Biochemist: The target is the acyl carrier protein from Bauldia: MDTLGRVQKIIAEQLERPSDDVRPETRLENLGDSLDLIEVVYALEVEFKVDVPLNSKAPGESLDTVQDVARIIDRLVAEREAA

The starting antibody Fv, numbered sequentially along each chain, is: VH: QVQLQESGPGLVKPSETLSLTCTVSGGSVSSSNYNWGWIRQPPGKGLEWIGSINHIGRTHYNPSLKSRVTISVDTSKNQFSLKMNSMTAADTAVYYCARQAPGDGGSTNLSLPLGFDYWGQGTLVTVSS VL: QSALTQPPSVSGAPGQRVAISCTGSSAVLRRNRFVHWYQQLPRTAPKLLIYGNDKRPSGVPDRFSGSQSGTSASLVITGLQPEDEADYFCQSVDLILRSPVFGTGTKVTVL

Folding the sequences together gives this model.
């Protein structure tokens, strides 16, 4: 399962949403509030063994959709592996 | 611009249920960007988060209080409410309602909530026979 | 305890610098976590003073600044004024409990 698929599964499980609700284009604001996303952030850190920076995204990154989360996770994993 | 105001009784008997309402003006409880929270402060002491509710009615509760707290929203009145069962003297506090913002009004970016940017004036609730 | 700990009080003369520490367990306060600060004037509601570690809402003077390093955060007031006499609370989110948590509070006294 690729990063996007793993992210979709984690979001659906943590937010108790049907898998059909959590598509790559689904907007994060439609899935949960900021407190809901705390659970997702923790689960992503555990799953991917990364530290998710809670106060910024890299310049030029979008953070609107489930797919955007997967792109950020891919970047963090790549950064961890290069270190 | 956004204003919050608590209303409810100032005196509650032991073992009874506290019921408070927060009326929001200059903004909407239906906004998807914000959570609406209850925080309390015993006299001369610190702040304790009780719980929050979002625009679709999803609630988040302080685990130490969860068994006796219910938060609800009434979008037709632009209000949200707190019920807390089995009140004791230890629950005597000023109760605040507050808006929980995700920051400068930006979109979700995996950030934790930025805090509580608008507060009601607070209402003292005393638990006494 | 998963509480955020602050000194009970700090004091300074007008014009001086005071610093308020905020420390917590690694579950509450780490690198990559937001800390917010609130000012509570006597008999008033708290007011958001600093958000996201170091950002000031509109209307907050630049003599208030925040920082975060490791398991510690700090609020610094420079050019201390009599109107700064208040209680100050830090706040973060406990990621294990998924809950906002407030610090124990610090009374600032202007001498």
């Amino acid at each position: 399962m690729d990063t996007l698929g793993r992210v979709q599964k984690i979001i659906a499980e943590q937010l108790e949403r049907p898998s059909d609700d959590v598509r790559p284009e689904t907007r994060l604001e439609n899935l949960g509030d900021s407190l809901d996303l705390i659970e997702v952030v923790y689960a992503l850190e555990v799953e991917f063994k990364v530290d998710v920076p809670l106060n910024s995204k890299a310049p030029g990154e979008s953070l609107d959709t489930v797919q955007d989360v997967a792109r950020i996770i891919d970047r963090l994993v790549a950064e961890r592996e290069a270190a | 611009q956004v204003q919050l105001q608590e209303s409810g009784p100032g005196l509650v008997k032991p073992s009874e249920t506290l019921s408070l309402t927060c009326t929001v003006s200059g903004g909407s409880v239906s906004s998807s960007n914000y959570n609406w929270g209850w925080i309390r402060q015993p006299p001369g002491k610190g702040l304790e988060w009780i719980g929050s509710i979002n625009h679709i009615g999803r609630t988040h509760y302080n685990p130490s209080l969860k068994s006796r707290v219910t938060i609800s929203v009434d979008t037709s009145k632009n209000q949200f409410s707190l019920k807390m069962n089995s009140m004791t003297a230890a629950d005597t506090a000023v109760y605040y309602c507050a808006r929980q913002a995700p920051g400068d009004g930006g979109s979700t970016n995996l950030s934790l909530p930025l805090g509580f940017d608008y507060w009601g004036q607070g209402t003292l609730v005393t638990v006494s026979s | 305890q998963s509480a955020l700990t602050q000194p009970p009080s700090v004091s300074g003369a007008p014009g001086q610098r005071v610093a308020i520490s905020c420390t917590g367990s690694s579950a509450v306060l780490r690198r990559n976590r937001f800390v917010h600060w609130y000012q509570q004037l006597p008999r008033t509601a708290p007011k958001l003073l600093i958000y996201g570690n170091d950002k000031r809402p509109s209307g907050v003077p630049d003599r208030f600044s925040g920082s975060q390093s490791g398991t510690s955060a700090s609020l610094v007031i420079t050019g201390l004024q009599p109107e700064d006499e208040a209680d100050y609370f830090c706040q973060s989110v406990d990621l294990i409990l998924r809950s906002p948590v407030f610090g124990t509070g610090t009374k600032v006294t202007v001498l």

Structural biologist: All the structures and binding changes we discuss are computational predictions, not experimental observations.

Biochemist: The first trial is VH S111→F. What happens?

Structural biologist: Predicted binding is essentially unchanged. In CDR-H3, the serine hydrogen-bonds to the backbone of target L54, whereas phenylalanine lies against target V41, V52 and S56. Elsewhere, VH H60 loses its packing against target D33. The gains and losses may cancel, and the starting design remains our template, the one each new swap is made on.

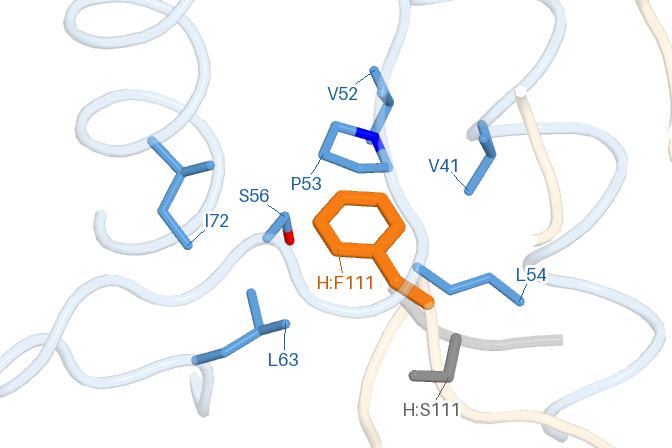
VH S111→F is shown near target V41, V52, L54 and S56, with the old side chain gray, the new one orange and target residues blue. Dashes in these pictures mark polar contacts in a single prediction; the discussion ignores those that don't recur across predictions.

Biochemist: What about VH R58→Q + VH Q100→I?

Structural biologist: Predicted affinity decreases, so the template stays. VH R58 in CDR-H2 forms a salt bridge with target D36, while VH Q100 in CDR-H3 only grazes target L35. Neutral glutamine cannot keep that charge pairing, a plausible cost, but the variant cannot be placed reliably and neither swap is tested alone.

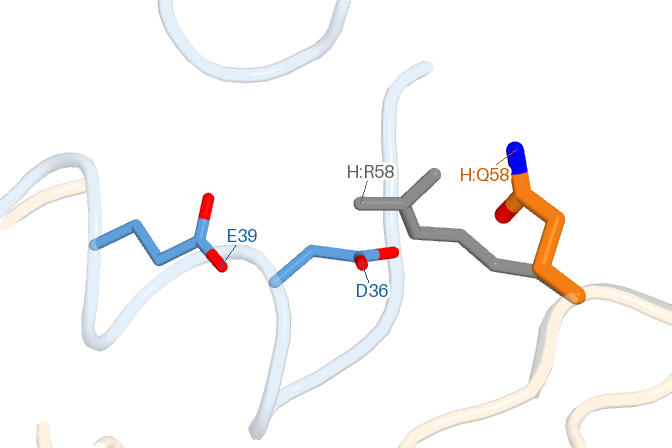
VH R58→Q is overlaid on the earlier design's pose beside target D36 and E39.

Biochemist: How does VH N35→L fare?

Structural biologist: Predicted binding is improved, and this becomes the template. The CDR-H1 asparagine rests against target D33. Leucine keeps that contact and also reaches target L35. The side chains are similar in size, so the benefit probably comes from giving the target's leucine a nonpolar neighbor that shields it from water.

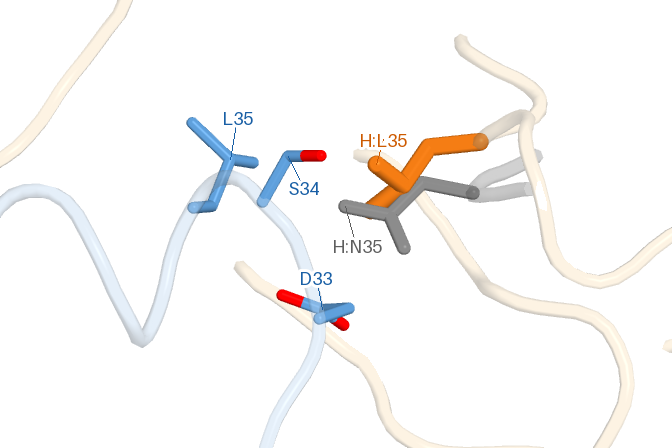
VH N35→L is shown with target D33, S34 and L35.

Biochemist: And VH N109→M?

Structural biologist: Predicted affinity holds about level, and the swap is not kept. This CDR-H3 asparagine touches target L54 and N55 and hydrogen-bonds to the L54 backbone. Methionine instead meets target L28, L37 and V40, apparently exchanging a polar attachment for hydrophobic contacts of similar worth.

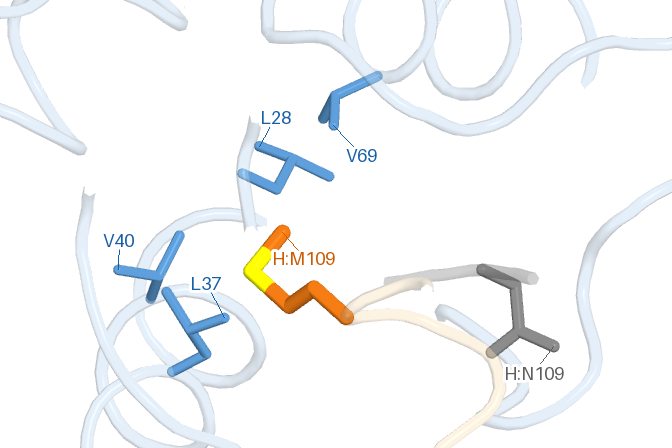
VH N109→M appears near target L28, L37 and V40, with the old binder overlaid on the new pose.

Biochemist: What comes of VH S52→R + VL R98→K?

Structural biologist: The pair is expected to reduce affinity and is dropped. In CDR-H2, arginine presses on target L35, which serine only brushes. In CDR-L3, lysine stays against target E39 but lacks the old salt bridge. VL R30 gains contact with target Y42 and VL V93 with target L35, yet VH H60 loses its hydrogen bond to target D33 and its packing there and on target L35. The bulky arginine may crowd that histidine, though the swaps' effects cannot be separated.

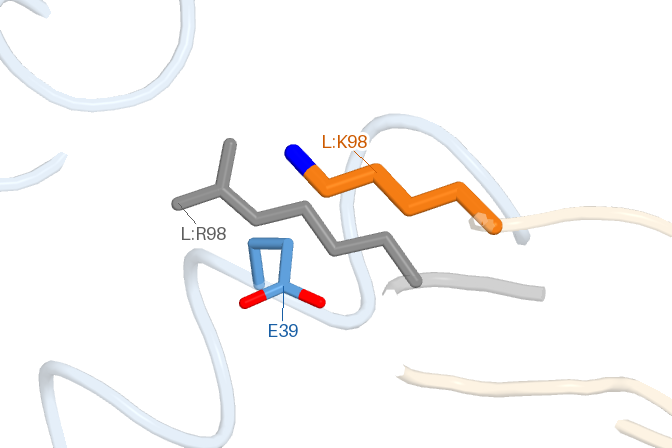
VL R98→K is shown beside target E39.

Biochemist: Next is VH H60→K + VH N109→H.

Structural biologist: Predicted binding is much weaker, so we keep the template. There, VH H60 in CDR-H2 hydrogen-bonds to target D33 and leans on target L35, while VH N109 bonds to the backbone of target L54. Disturbing both patches may be too costly, but the variant has no dependable pose to show what replaces them.

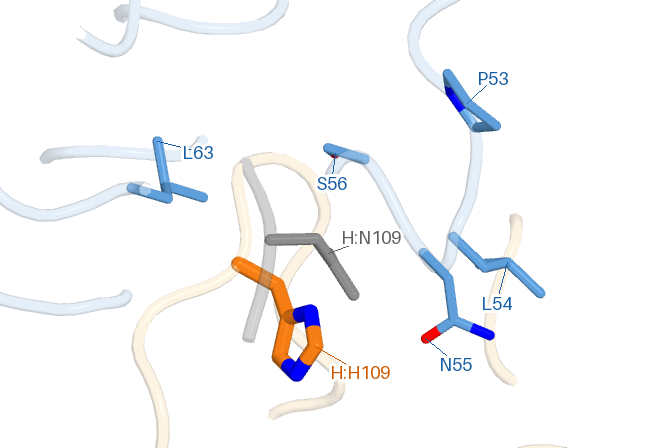
VH N109→H is shown among target P53, L54, N55 and S56.

Biochemist: What does VH L114→K do?

Structural biologist: It leaves predicted affinity about the same, and the template stands. The CDR-H3 leucine touches target S34, L35 and I38, whereas lysine finds no lasting partner. That suggests the leucine's contacts contribute little overall.

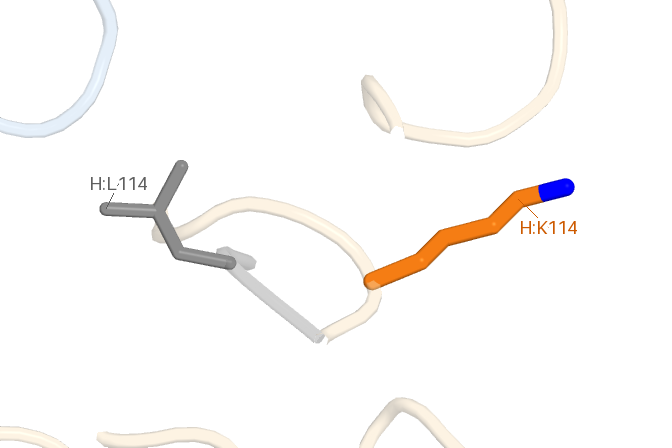
VH L114→K appears with the old binder overlaid on the new pose and no target residue near enough to draw.

Biochemist: And VH S107→H + VL V93→I?

Structural biologist: Predicted binding is again roughly unchanged, so neither is adopted. VH S107 in CDR-H3 skims target L63, and VL V93 in CDR-L3 sits against target I38. Neither replacement holds a consistent contact, so these positions seem to bear little load.

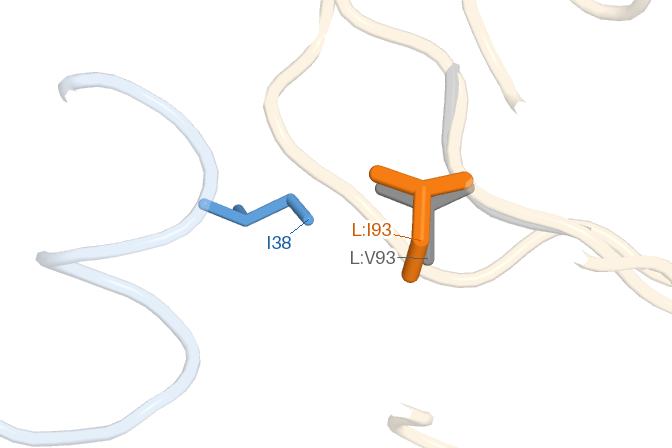
VL V93→I is shown next to target I38.

Biochemist: How about VH L35→Q + VH N109→Y?

Structural biologist: That is strongly disfavored by the calculation and is set aside. Glutamine puts a polar amide where leucine meets target D33 and L35, and tyrosine puts a large ring where asparagine bonds to the backbone of target L54. Losing the helpful leucine is a reasonable suspect, but the pose is uncertain and tyrosine could contribute.

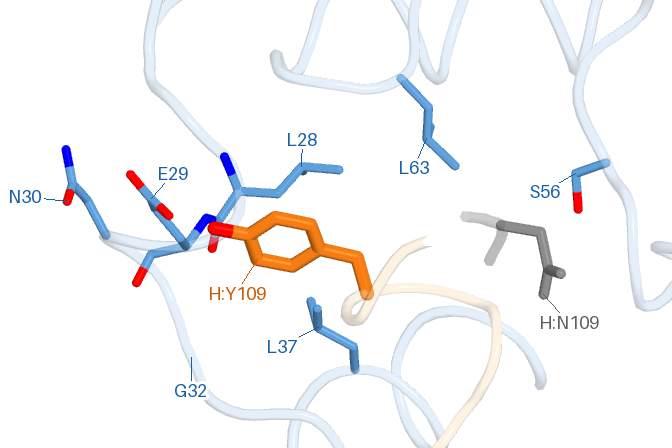
VH N109→Y is overlaid on the earlier design's pose near target L28, E29, L37 and L63.

Biochemist: What follows from VH N54→T + VH L110→D + VH L114→K?

Structural biologist: Predicted affinity decreases sharply, leaving the template as it is. VH N54 in CDR-H2 hydrogen-bonds to target D33, VH L110 in CDR-H3 nestles among target V52, L63 and V69, and VH L114 touches target S34, L35 and I38. No trustworthy pose emerges for the variant. Since the lysine alone is tolerated, I suspect the cost of burying aspartate among hydrophobic residues, the loss of the D33 bond, or both.

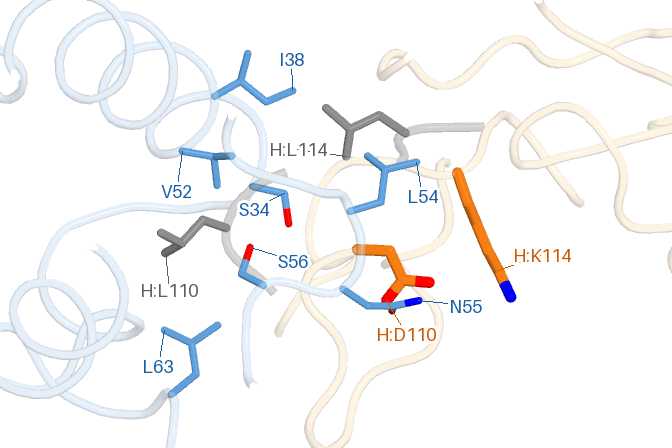
VH L110→D + VH L114→K is overlaid on the earlier design's pose near target S34, I38, V52 and L63.

Biochemist: Now take VH T108→K + VL I96→A + VL R98→V.

Structural biologist: Predicted binding is stronger, and all three enter the template. In CDR-H3, threonine hardly reaches target K57 and L63, while lysine lies against the acidic target E29. In CDR-L3, alanine meets target Y42 where isoleucine has no stable contact. Valine gives up arginine's salt bridge to target E39 but still touches it and adds target L35. Smaller nonpolar residues may fit this helical face more closely, although no single swap can take the credit.

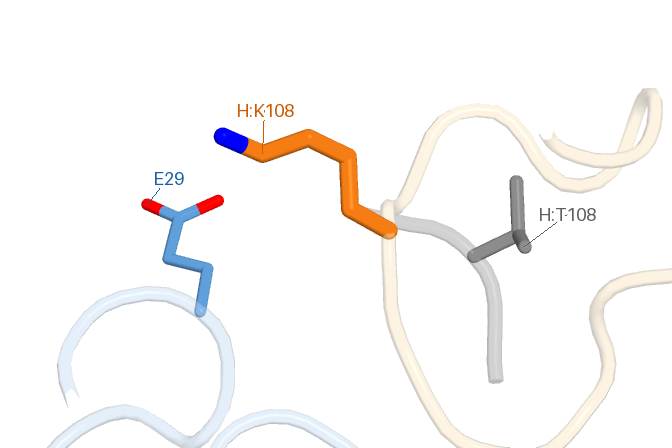
VH T108→K appears beside target E29, with the old binder overlaid on the new pose.

Biochemist: What about VH R58→K + VL R33→F?

Structural biologist: Together they are expected to enhance affinity, and both are carried forward. Lysine preserves the salt bridge to target D36 and also packs against it. In CDR-L1, phenylalanine trades a salt bridge with target E45 for contact with target L54 and a hydrogen bond from its backbone to target N55. Neighboring VL N32 also gains a backbone-to-backbone bond with target N55. A better-seated CDR-L1 could explain the gain, but so could the lysine's fit.

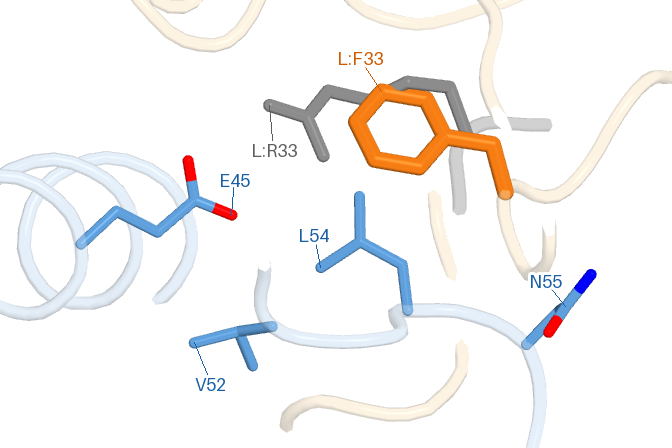
VL R33→F is shown with target E45, V52, L54 and N55.

Biochemist: How does VH P113→R turn out?

Structural biologist: Predicted affinity scarcely moves, so proline stays. In this template the CDR-H3 proline has only a glancing contact with target L54. Arginine reaches target N55 but finds no salt bridge, which may be why it adds little.

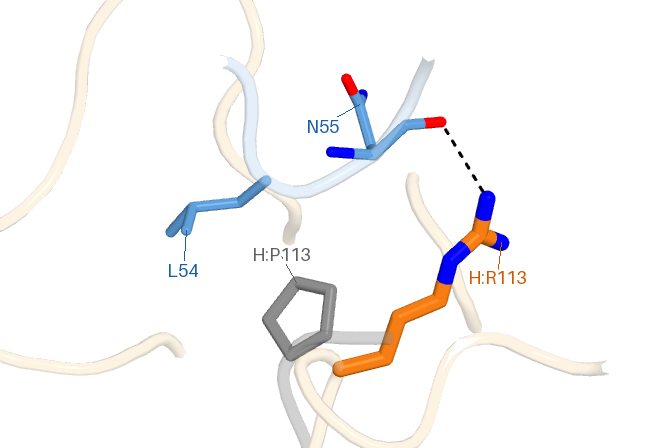
VH P113→R is shown near target L54 and N55.

Biochemist: And VH S111→Y?

Structural biologist: The calculation has no clear preference, and serine is retained. It now lightly touches target L54, N55 and L63, while tyrosine settles against the two leucines. As with phenylalanine here, extra aromatic contact brings no evident benefit, and the contacts do not say why.

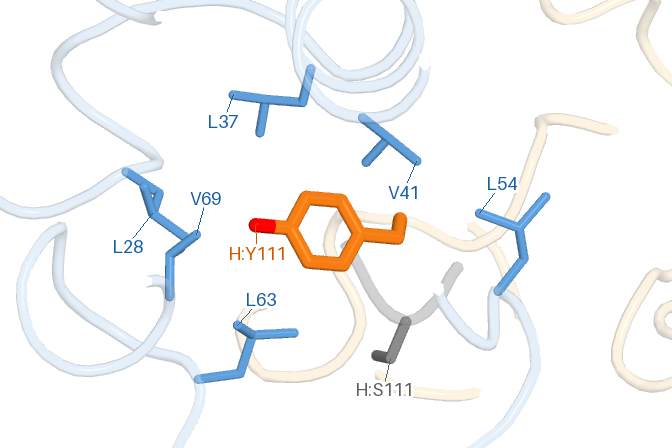
VH S111→Y is shown among target L37, V41, L54 and L63.

Biochemist: What happens with VH N109→Q + VH L114→P?

Structural biologist: Predicted affinity increases, making this the template. The asparagine grazes target E29, L37, L63 and D64, and glutamine is similarly loose near target S56, E61, S62 and L63. Proline keeps leucine's contact with target S34 but not L35.

The gains appear in their neighbors. VH L110 forms a backbone-to-backbone hydrogen bond with target L63, and VH L112 forms one with target L54 while also meeting target S34. Proline restricts backbone motion, so the pair may shape CDR-H3 well enough to outweigh the contacts lost between VL F34 and target L54 and between VL L95 and target I38.

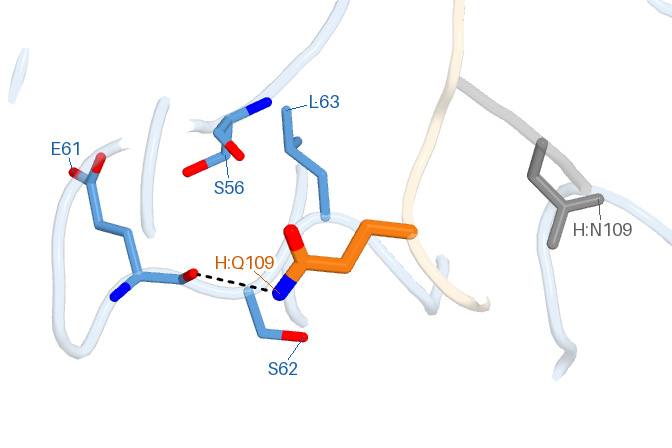
VH N109→Q appears near target S56, E61, S62 and L63, with the old binder overlaid on the new pose.

Biochemist: What does VH L35→H give?

Structural biologist: Predicted binding is greatly reduced, so leucine stays. Histidine hydrogen-bonds to target D33 but loses target L35. VH H60 gains a bond to target D36, yet it and VH N54 stop packing against target D33, and VH L110 loses its backbone bond to target L63. Together with the asparagine and glutamine results, this suggests nonpolar packing matters more here than another hydrogen bond.

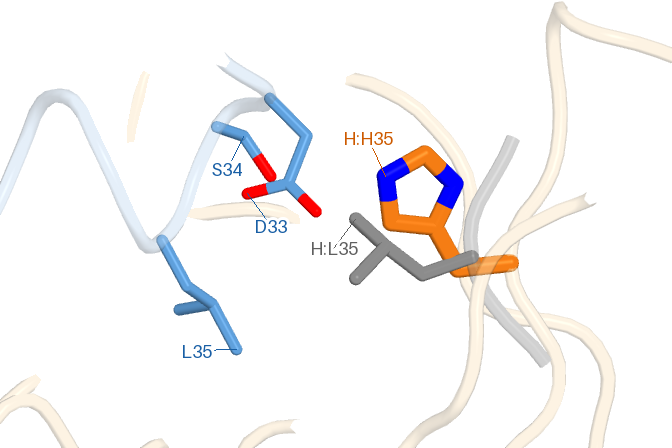
VH L35→H is shown with target D33, S34 and L35.

Biochemist: How about VH H60→N + VH K108→R?

Structural biologist: Predicted binding is weaker, and neither is kept. Asparagine retains target L35 but loses histidine's hydrogen bond to target D33 and its packing on D33 and D36. Arginine, replacing a lysine that now just skims target R27 and D64, makes a salt bridge to D64 and bonds to the backbone of target L63. VH Q109 also engages target E29 and S34. However, VH L110 and L112 lose their backbone bonds, and framework VH W49 leaves target L35. The new contacts apparently cannot repay those losses.

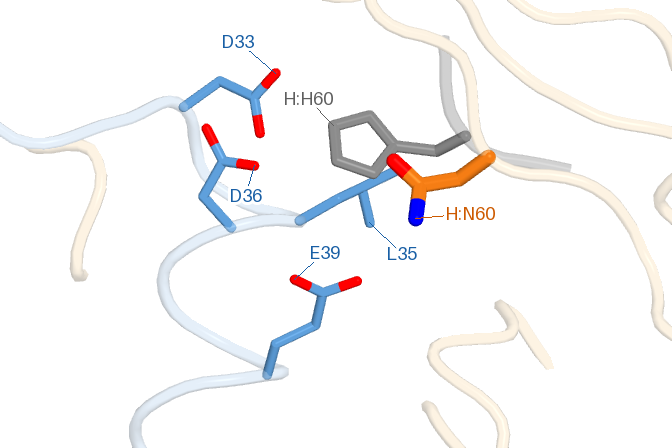
VH H60→N is shown with target D33, L35, D36 and E39.

Biochemist: And VH Q100→Y + VL R30→Y?

Structural biologist: The calculation heavily disfavors the pair, so the template holds. VH Y100 rests on target L35, which glutamine only brushes, but VL Y30 in CDR-L1 has no persistent contact, forfeiting arginine's salt bridges to target E45 and D51. The binder shifts: VL R31 takes over those acids and VH L110 meets target V41, while VH W49 loses target L35 and VH L112 loses target S34 and L37. Either swap could drive this rearrangement.

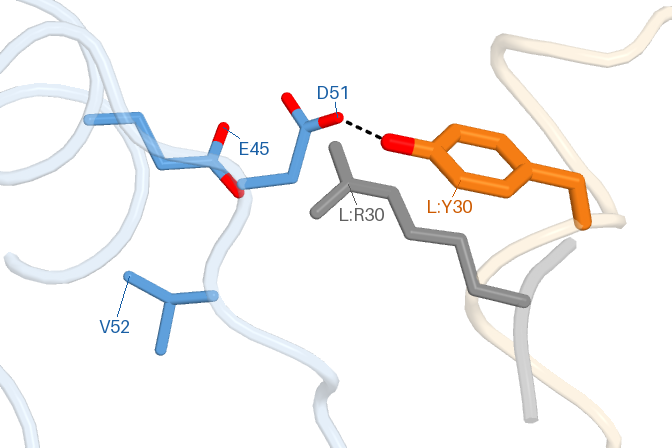
VL R30→Y is shown near target E45, D51 and V52.

Biochemist: Which design comes out best overall?

Structural biologist: The current template, with much stronger predicted binding than the start and a confidently modelled interface. It carries VH N35→L + R58→K + T108→K + N109→Q + L114→P and VL R33→F + I96→A + R98→V.

Its sequence is: VH: QVQLQESGPGLVKPSETLSLTCTVSGGSVSSSNYLWGWIRQPPGKGLEWIGSINHIGKTHYNPSLKSRVTISVDTSKNQFSLKMNSMTAADTAVYYCARQAPGDGGSKQLSLPPGFDYWGQGTLVTVSS VL: QSALTQPPSVSGAPGQRVAISCTGSSAVLRRNFFVHWYQQLPRTAPKLLIYGNDKRPSGVPDRFSGSQSGTSASLVITGLQPEDEADYFCQSVDLALVSPVFGTGTKVTVL

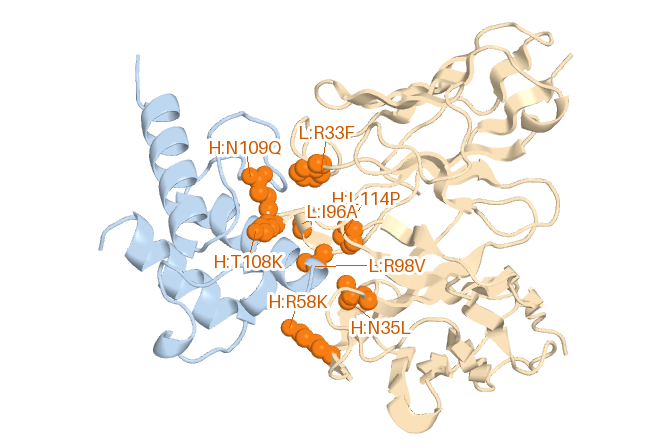
The final complex shows the target in pale blue, the binder in pale orange and side chains that differ from the start as orange spheres.

Biochemist: So what does this target want from a binder?

Structural biologist: Around target D33, L35 and D36, the predictions favor nonpolar packing beside polar partners for the acids. Leucine at VH 35 is the only gain traced to a single swap. With it go VH W49 against target L35, hydrogen bonds from VH N54 and H60 to target D33, and a positive charge at VH 58 for target D36.

In CDR-H3, they favor leucines at VH 110 and 112, which between them cover target L28, L37, I38, L54 and L63, in a loop shaped for backbone hydrogen bonding. On the light chain, the preferred design has small nonpolar residues at VL 96 and 98 against the target helix, phenylalanine at VL 33 on target L54, the VL N32 backbone paired with target L54 and N55, and arginine at VL 30 for target E45 and D51. Much of this rests on combined swaps or modelled contacts alone.

The predictions argue against polar residues at VH 35 and, less directly, against charge at VH 110, bulk at VH 52 or 100, and replacing VH H60 or VL R30. Simply adding contact, as aromatics at VH 111 do, brings no expected gain in affinity.